The target is RimI from Thermoanaerobacteraceae, an enzyme that acetylates ribosomal protein S18.

Target sequence: MQIQVIEDYEIFKKLIKLNWGSEIIVVHNTVYKPEDLKGFFAYDEDGNVIGMIGHIIKNNECEIVILESFKQNAGIGTALINKIEEIAKKEGCDRIWLITTNDNLNALGFYQKKGFKIKAVYPGVIDEARKIKPEIPLIADNGIPIRDEIELEKSIG

Starting minibinder, 63 residues: NLARDFRQLLKVFYYRNIEMDDSGKKMFEKLKKKFEKGEVNERSFEKLFKLRDEFFKKNYFRQ

The two are predicted to dock like this:
């Protein structure tokens, strides 16, 4: 597995659209486009993209906007997070942070095992996100209503 | 390169293991065969995204 900077934004946009249904990402009352992000692809030995991470560094903070592993149980998320921690330290960031939703139990478990802490919970804000992106389902596949945003953070330095 | 991009999307679609009805499964197999024959074009992408949209019911995953 090799981690490389994203330079091909055409495939990045297509992967985002395949994964989330559009080229926009709605999070914390903000609309991001792929062009707003810097990031990394994880590649297998055959040159296939098997994961991606997208981030923004601003005001000495690194926000993880997207993180996706396309293959289960391959350590891809860990490798991508490690790369972001390396970059955030190099750029002098004070923290890394992200928003996930209340239904995403895997993300909550994954990030907390990596030393992230719950900073804040924003109850009910997904109702506002649905005004921009009405295709966000009411209930996740695991049966949990999708309602709230949860801010996770890790201090650096 | 359309063919490389389409291959990437097929692999991701496969790894997501989206539950599809028989019609969706047949369309997915048709798209795979088009790729194997080197016949991929922009319409192939449109059809794959349509399959995703049709079967993305409550499978929305958010970071």
């Amino acid at each position: 597995m090799q981690i490389q900077v994203i330079e091909d934004y055409e495939i990045f946009k297509k992967l985002i659209k395949l994964n989330w249904g559009s080229e926009i990402i709605v999070v914390h009352n903000t609309v991001y486009k792929p062009e707003d992000l810097k990031g990394f692809f994880a590649y297998d030995e055959d040159g296939n993209v098997i994961g991606m991470i997208g981030h923004i560094i601003k005001n000495n903070e690194c926000e993880i906007v997207i993180l996706e592993s396309f293959k289960q149980n391959a350590g891809i998320g860990t490798a991508l997070i490690n790369k972001i921690e390396e970059i955030a330290k190099k750029e002098g960031c004070d923290r890394i942070w992200l928003i996930t939703t209340n239904d995403n139990l895997n993300a909550l478990g994954f990030y907390q095992k990596k030393g992230f802490k719950i900073k804040a919970v924003y109850p009910g804000v997904i109702d506002e996100a649905r005004k921009i992106k009405p295709e966000i389902p009411l209930i996740a596949d695991n049966g949990i209503p999708i309602r709230d945003e949860i801010e996770l953070e890790k201090s650096i330095g | 390169n359309l063919a490389r991009d389409f291959r990437q999307l097929l692999k991701v679609f496969y790894y997501r293991n989206i539950e599809m009805d028989d019609s969706g499964k047949k369309m997915f197999e048709k798209l795979k065969k088009k790729f194997e024959k080197g016949e991929v074009n922009e319409r192939s992408f449109e059809k794959l995204f349509k399959l995703r949209d049709e079967f993305f019911k409550k499978n929305y995953f958010r970071q």

The site includes a target helix bearing Ile11, Lys14, Leu15 and Leu18, with Asn48 and Phe70 on nearby loops. Binder helices 1 and 3 lie against this surface, while the binder's C-terminal tail reaches target Val27, Ile66, Leu67 and Tyr111. All structures and binding effects here come from computational prediction, not measurement. Each design is built on and compared with the reference, the best design so far.

## Design 1

The substitutions are p.Val12Met, p.Arg52Ile and p.Lys58His. Binder Val12 touches target Leu18 and Phe70, Arg52 hydrogen-bonds to the target backbone at Leu18 and Asn19, and Lys58 grazes target Pro137 and Asp141.

Computed binding goes down, so the start remains the reference. The pose shifts: His58 bonds to the target Leu18 backbone, Met12 meets target Leu15 and Phe70, and Ile52 retains only target Leu18. Losing arginine's hydrogen bonds may contribute.

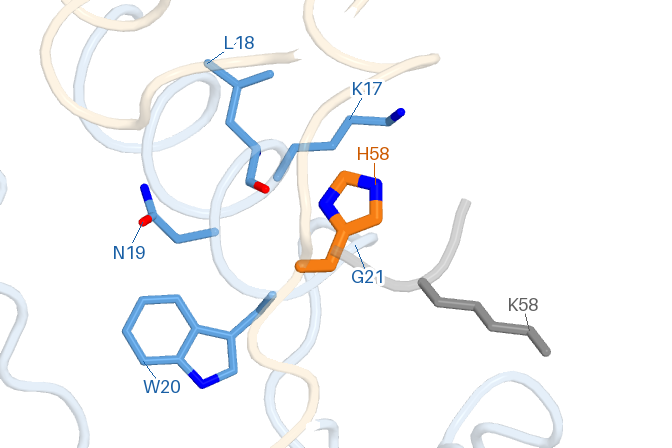
Substitution p.Lys58His near target Leu18 and Gly21, with the old binder overlaid on the new pose (old side chain gray, new orange, target blue). Here and below, any dashes link polar atoms that lie close in one sampled model; the discussion ignores those that don't recur across predictions.

## Design 2

In p.Arg62Leu, leucine replaces a tail arginine resting against target Val27.

Predicted binding is essentially unchanged, and the reference stays. Leu62 contacts target Trp20, Ile66 and Glu68, but binder Leu48 leaves target Leu18, possibly offsetting the new packing.

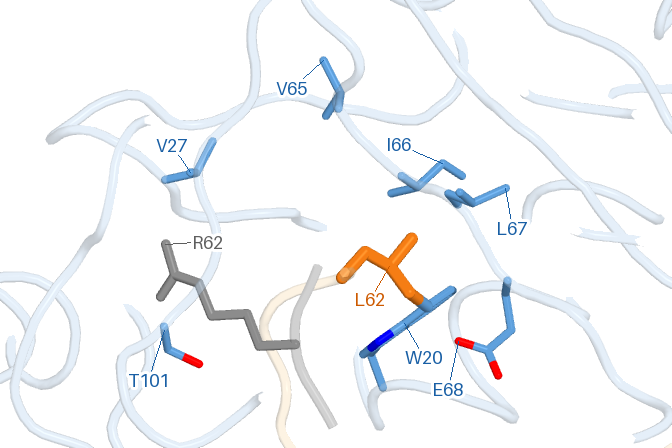
Substitution p.Arg62Leu among target Trp20, Val27, Ile66 and Glu68.

## Design 3

This design pairs p.Val12Tyr, beside target Leu18 and Phe70, with p.Asp53Tyr, where helix 3 only brushes target Gly21.

Computed binding holds level, and neither is kept. Tyr12 adds a hydrogen bond to target Asn19, and Tyr53 meets target Gly21 and Glu135. The pose shifts and binder Leu48 and Arg52 lose packing, which may cancel those gains.

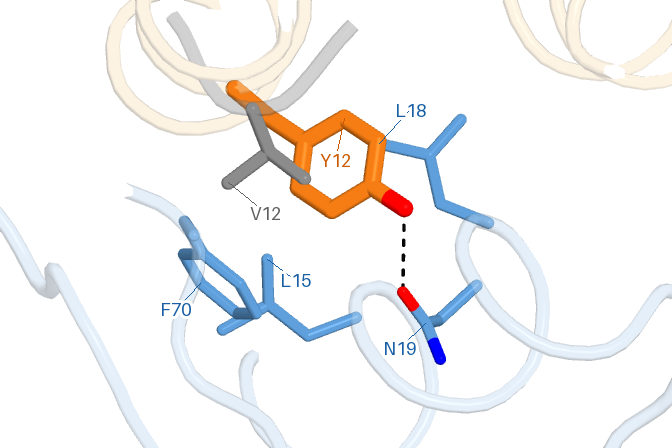
Substitution p.Val12Tyr with target Leu18, Asn19 and Phe70.

## Design 4

Both p.Asp5Glu and p.Phe45Gln border target Lys14, which forms a salt bridge with binder Asp5 and lies against binder Phe45.

The pair is predicted to weaken binding greatly and is dropped. Glu5 preserves the salt bridge, and Gln45 hydrogen-bonds to the same lysine. A polar amide may replace aromatic packing poorly, although neither substitution is tested alone.

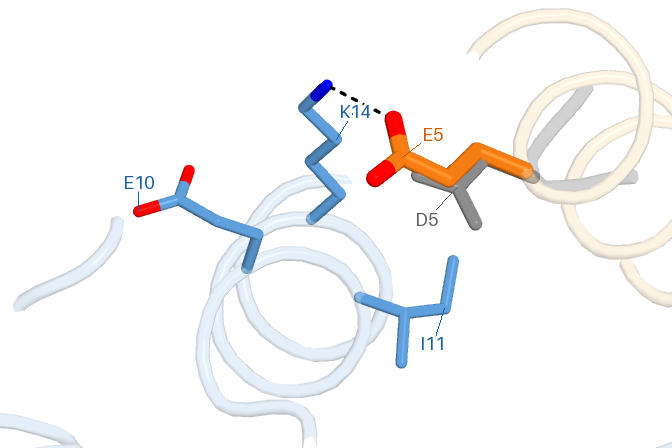
Substitution p.Asp5Glu beside target Ile11 and Lys14.

## Design 5

Here p.Arg52Trp replaces the arginine bonded to the target backbone at Leu18 and Asn19, while p.Phe61Asn replaces a tail ring skimming target Trp20 and Asn104.

The combination is computed to be unfavorable and is discarded. Trp52 keeps the bond to target Leu18 but not Asn19, and Asn61 makes little contact. Arginine probably bridges this backbone better because it has several hydrogen-bond donors.

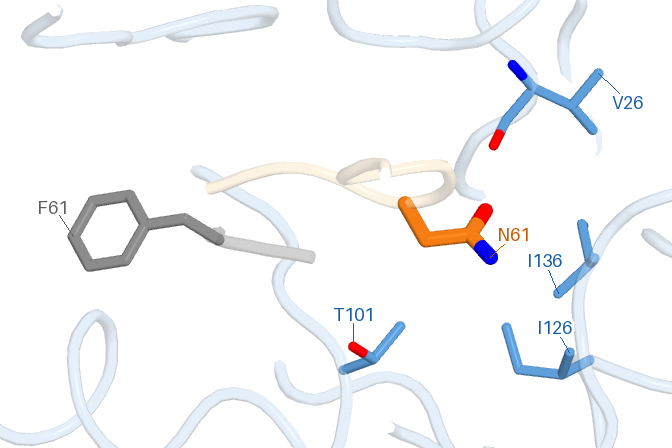
Substitution p.Phe61Asn near target Val26, Thr101 and Ile136, with the old binder overlaid.

## Design 6

The substitutions are p.Arg7Tyr, p.Leu9Asn and p.Phe45Leu. Binder Arg7 scarcely reaches target Asn48, Leu9 nestles among target Lys14, Leu15 and Leu18, and Phe45 adjoins that lysine.

Computed binding falls sharply, and the reference stands. The pose is too uncertain to assign contacts. Placing polar asparagine in a hydrophobic patch is one plausible cause.

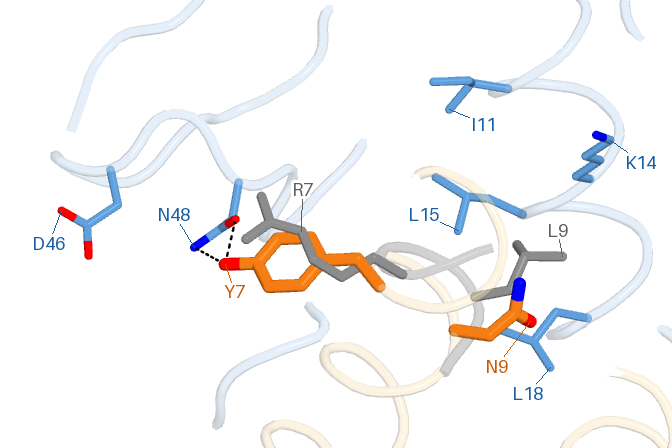
Substitutions p.Leu9Asn and p.Arg7Tyr with target Lys14, Leu15, Leu18 and Asn48.

## Design 7

This design combines p.Tyr15Met, p.Arg16Lys and p.Phe61Ser. Binder Tyr15 lies on target Phe70 and Lys71, Arg16 grazes target Asn19, and Phe61 skims target Trp20 and Asn104.

It is predicted to bind more tightly and becomes the reference. Met15 packs against target Ile50 and Phe70. Lys16 hydrogen-bonds to target Asn19 and forms a salt bridge with target Glu68. Ser61 bonds to target Thr100 and Asn104 and, through its backbone, to target Trp20. The small serine may let the tail settle, though the three contributions cannot be separated.

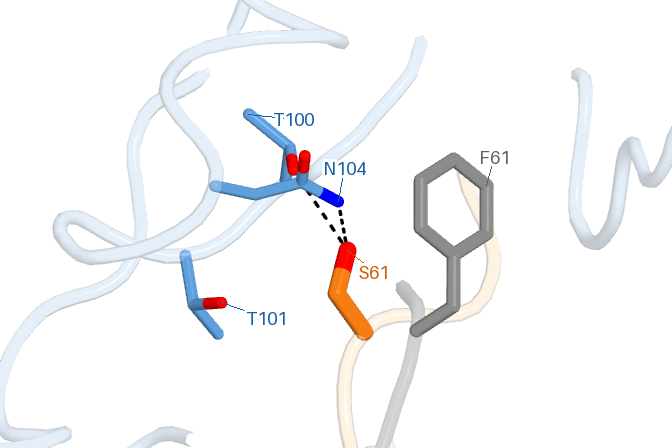
Substitution p.Phe61Ser near target Thr100, Thr101 and Asn104, with the old binder overlaid.

## Design 8

Next come p.Leu2Met, p.Lys16Leu and p.Leu48Ile. Binder Leu2 brushes target Lys14, Lys16 engages target Asn19 and Glu68, and Leu48 touches target Leu18.

Together they are predicted to weaken binding, and none is retained. All three new side chains make little or no contact. Leucine cannot supply lysine's salt bridge or hydrogen bond, a likely part of the cost.

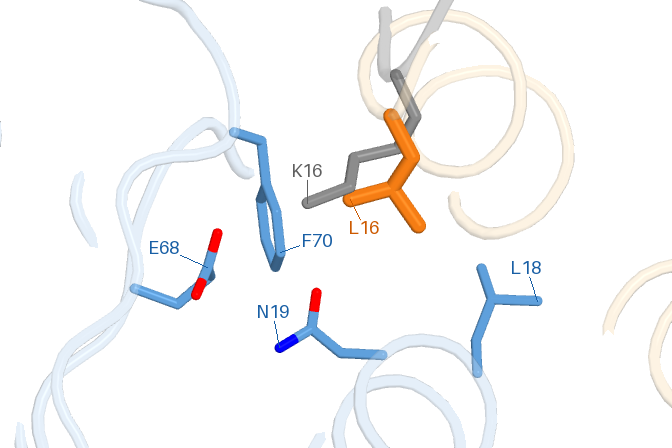
Substitution p.Lys16Leu facing target Asn19, Glu68 and Phe70.

## Design 9

The substitutions are p.Lys11Leu, beside target Asn48, and p.Gln63Asn. The binder's terminal glutamine hydrogen-bonds to target Tyr111 and the target backbone at Ile64 and Val65.

Computed binding goes up, and both enter the reference. Leu11 still touches target Asn48, while Asn63 keeps glutamine's bonds and adds one to the target Ile99 backbone. The shorter amide may fit between these strands better, though Leu11 could also contribute.

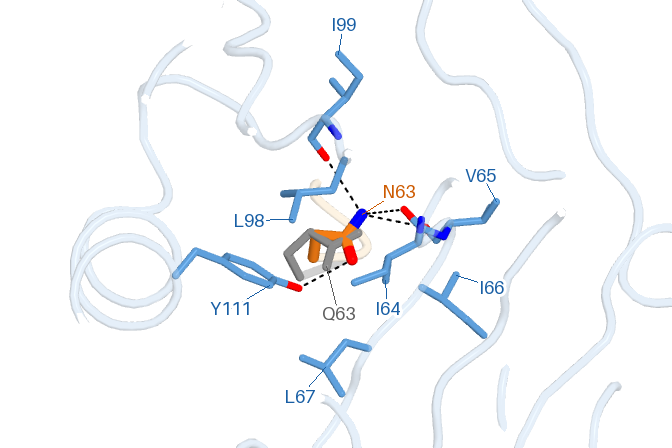
Substitution p.Gln63Asn among target Ile64, Val65, Ile99 and Tyr111.

## Design 10

This design carries p.Phe13Leu, p.Phe49Met and p.Asn63Gly. Both binder rings touch target Leu18, Phe49 also meets target Lys17, and Asn63 holds the terminal hydrogen-bond network.

The set is computed to be strongly unfavorable and is dropped. No reliable pose emerges, so the loss of the amide and of aromatic packing are only candidate explanations.

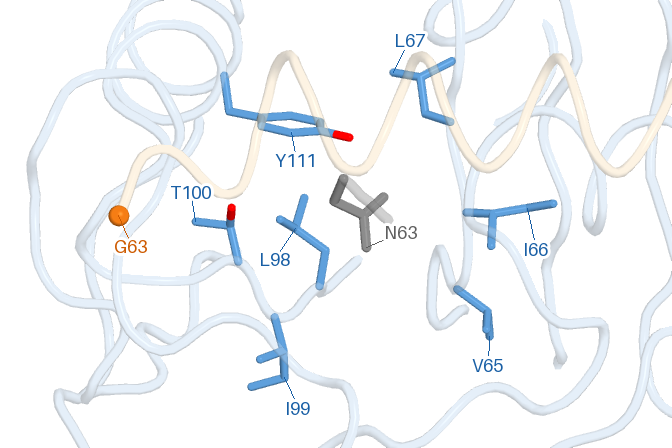
Substitution p.Asn63Gly overlaid on the earlier pose, near target Val65, Ile99 and Tyr111.

## Design 11

Substitution p.Arg62Leu returns in a different setting. Binder Arg62 now lies against target Trp20, Ile25 and Ile66, bonds to the target backbone at Ile24 and Leu67, and sits near positively charged target Lys133.

The change is predicted to strengthen binding and joins the reference. Leu62 keeps the packing and the backbone bond to target Leu67, and adds target Val27. Leucine probably suits this hydrophobic pocket while relieving charge repulsion. The contrast with design 2 suggests that the benefit depends on how the tail is seated.

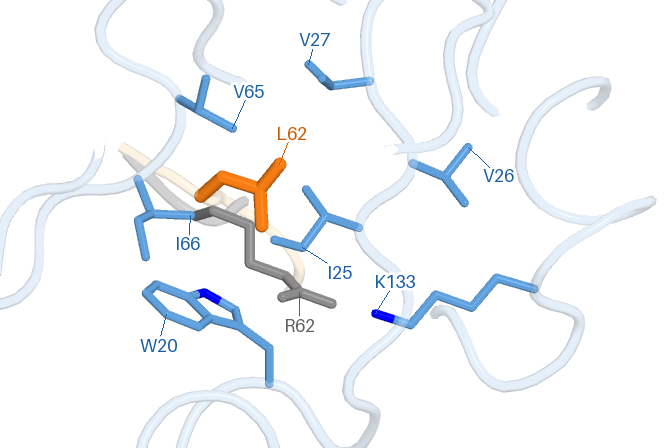
Substitution p.Arg62Leu with target Trp20, Ile25, Val27, Ile66 and Lys133.

## Design 12

With p.Ser61Thr, a methyl group is added to the side chain bonded to target Thr100 and Asn104.

The design is predicted to bind more weakly, so serine stays. Thr61 retains only its backbone bond to target Trp20, and binder Lys58 loses its bond to target Asp141. The branched side chain may lack room to orient its hydroxyl.

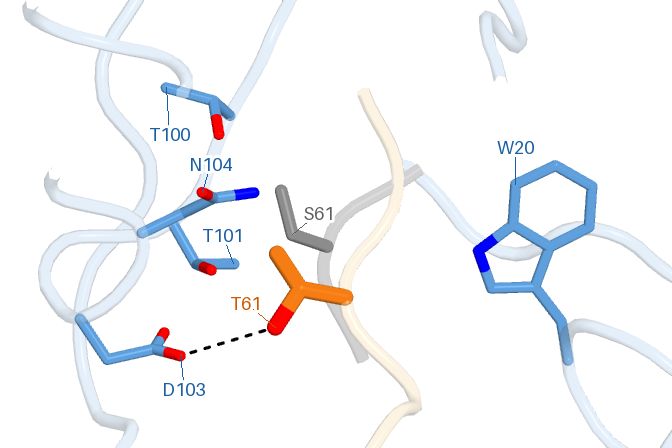
Substitution p.Ser61Thr beside target Trp20, Thr100 and Asn104.

## Design 13

Here p.Ser61Ala accompanies p.Asn63Thr. Binder Ser61 bonds to target Trp20, Thr100 and Asn104, and Asn63 to target Tyr111 and the target backbone at Ile64, Val65, Leu67 and Ile99.

Computed binding drops, leaving the reference in place. Ala61 hardly makes contact, and Thr63 bonds only to target Val65. The missing hydroxyl and amide probably both matter.

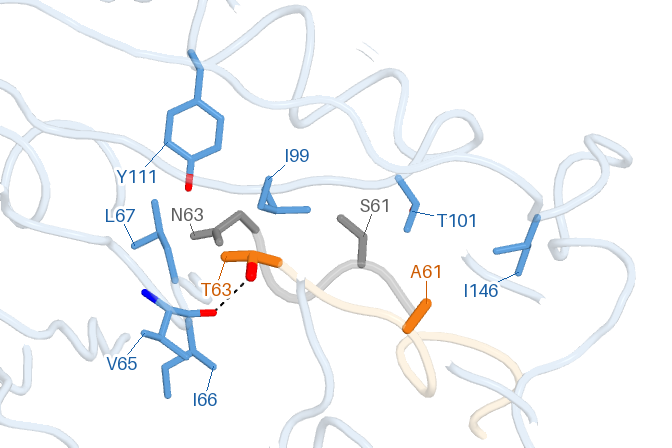
Substitutions p.Asn63Thr and p.Ser61Ala with target Val65, Ile99, Thr101 and Tyr111.

## Design 14

Substitution p.Lys57Glu reverses the charge of a tail residue touching target Asp141.

The effect is computed to be about neutral, and lysine is retained. Glu57 still touches the aspartate despite their like charges, suggesting that charge matters little here.

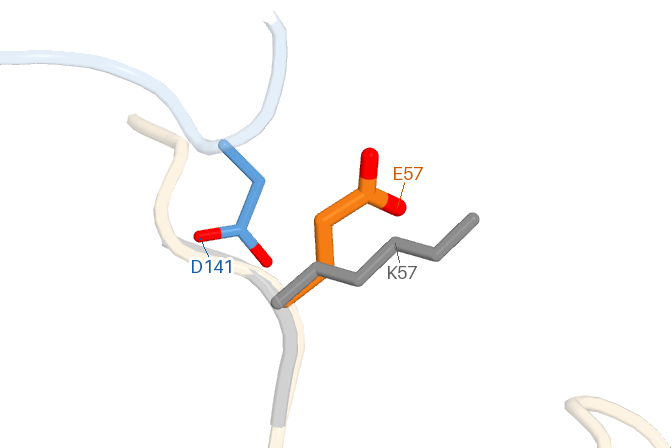
Substitution p.Lys57Glu next to target Asp141.

## Design 15

Helix 1 receives p.Val12Ile and p.Met15Ser. Binder Val12 contacts target Leu18 and Phe70, while Met15 spans target Ile50, Phe70 and Lys71.

Weaker binding is predicted, and the pair is set aside. Ile12 keeps valine's partners, but Ser15 only grazes target Phe70, and binder Lys16 loses its salt bridge. Serine is probably too short and polar to cover this patch.

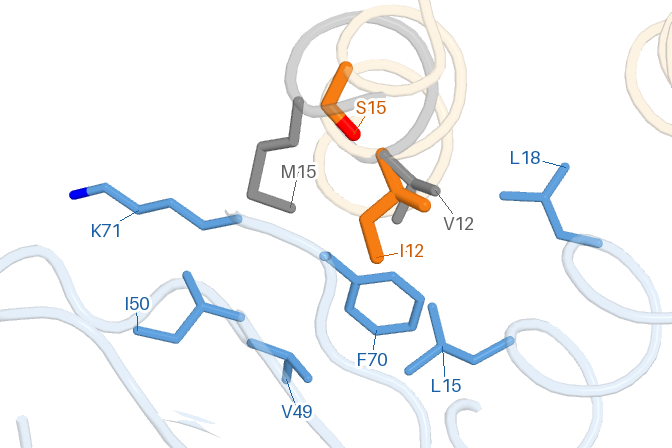
Substitutions p.Val12Ile and p.Met15Ser against target Leu18, Ile50, Phe70 and Lys71.

## Design 16

The substitution is p.Lys58Ile. Binder Lys58 lies along target Pro137 and Ala140 and pairs backbone to backbone with target Asp141.

Isoleucine is computed to be unfavorable and is not kept. Ile58 makes only marginal contact with target Asp141. Branching close to the backbone may stop the tail from following this target loop.

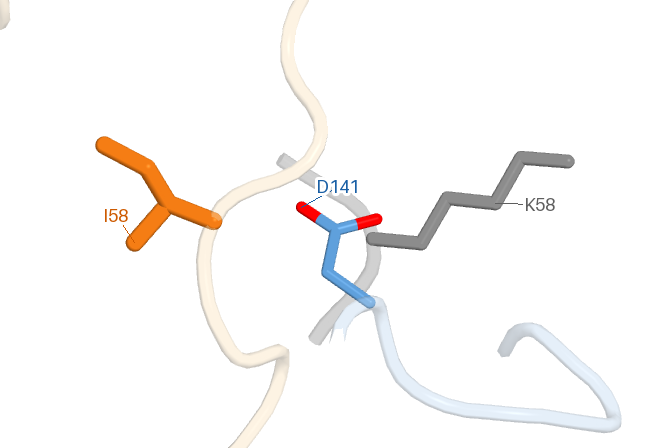
Substitution p.Lys58Ile near target Asp141, with the old binder overlaid.

## Design 17

In p.Leu62Met, methionine replaces the leucine among target Trp20, Ile25, Val27 and Ile66.

Computed binding hardly moves, and leucine stays. Met62 keeps these partners except target Val27, so the pocket appears to tolerate either hydrophobic side chain.

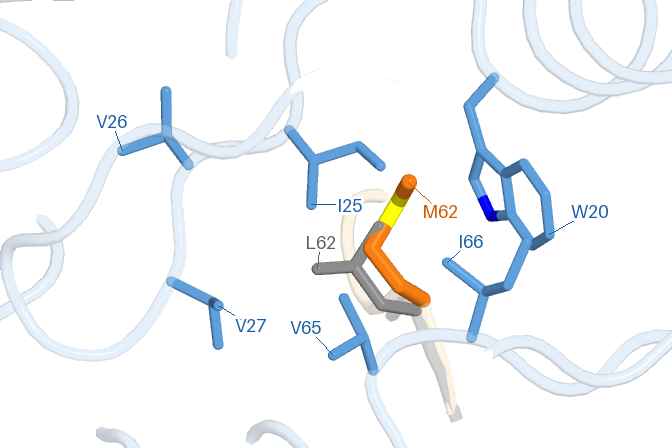
Substitution p.Leu62Met among target Trp20, Ile25, Val27 and Ile66.

## Design 18

This design joins p.Phe49Leu with p.Lys57Arg. Binder Phe49 rests on target Lys17 and Leu18, and Lys57 on target Asp141.

It is predicted to bind far more weakly and is discarded. No dependable pose is available to explain why. Since position 57 tolerates glutamate, loss of the ring is the likelier cause, though it is not isolated.

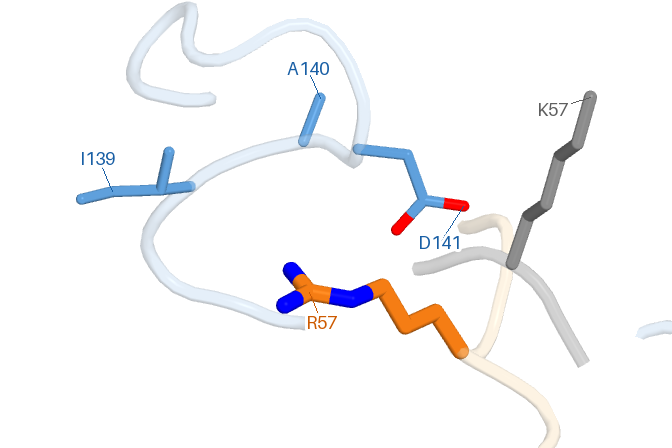
Substitution p.Lys57Arg near target Ile139, Ala140 and Asp141.

## Final design and target preferences

Design 11 is the best overall and is predicted to bind far more tightly than the start. It carries p.Lys11Leu, p.Tyr15Met, p.Arg16Lys, p.Phe61Ser, p.Arg62Leu and p.Gln63Asn.

Final sequence: NLARDFRQLLLVFYMKNIEMDDSGKKMFEKLKKKFEKGEVNERSFEKLFKLRDEFFKKNYSLN

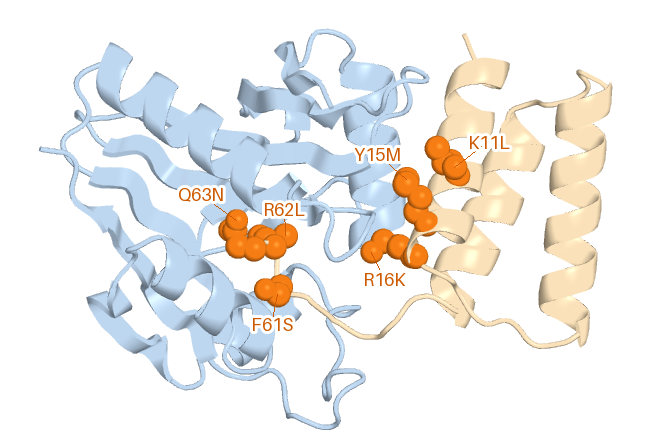
The final complex, with the target pale blue, the binder pale orange and side chains that differ from the start as orange spheres.

On the binder's helices, the predictions favor hydrophobic cover for the target's Lys14 to Leu18 stretch and Phe70, supplied by Leu9, Val12, Met15 and the rings of Phe45 and Phe49. Charged binder residues border this patch: Asp5 pairs with target Lys14, Lys16 with target Glu68, and Arg52 with the target backbone. Designs that remove those rings, put small polar residues at 9 or 15, or put hydrophobic ones at 16 or 52 fare worse, although all this evidence comes from combined substitutions.

In the binder's tail, the predictions favor a long, unbranched side chain at 58, a small hydroxyl at 61, leucine or methionine at 62 and a short amide at 63, with Tyr60 packed against the target between them. Position 57 tolerates charge reversal. The changes to avoid are branching near the backbone at 58 or 61 and removal of the groups that hydrogen-bond the tail to the target's strands.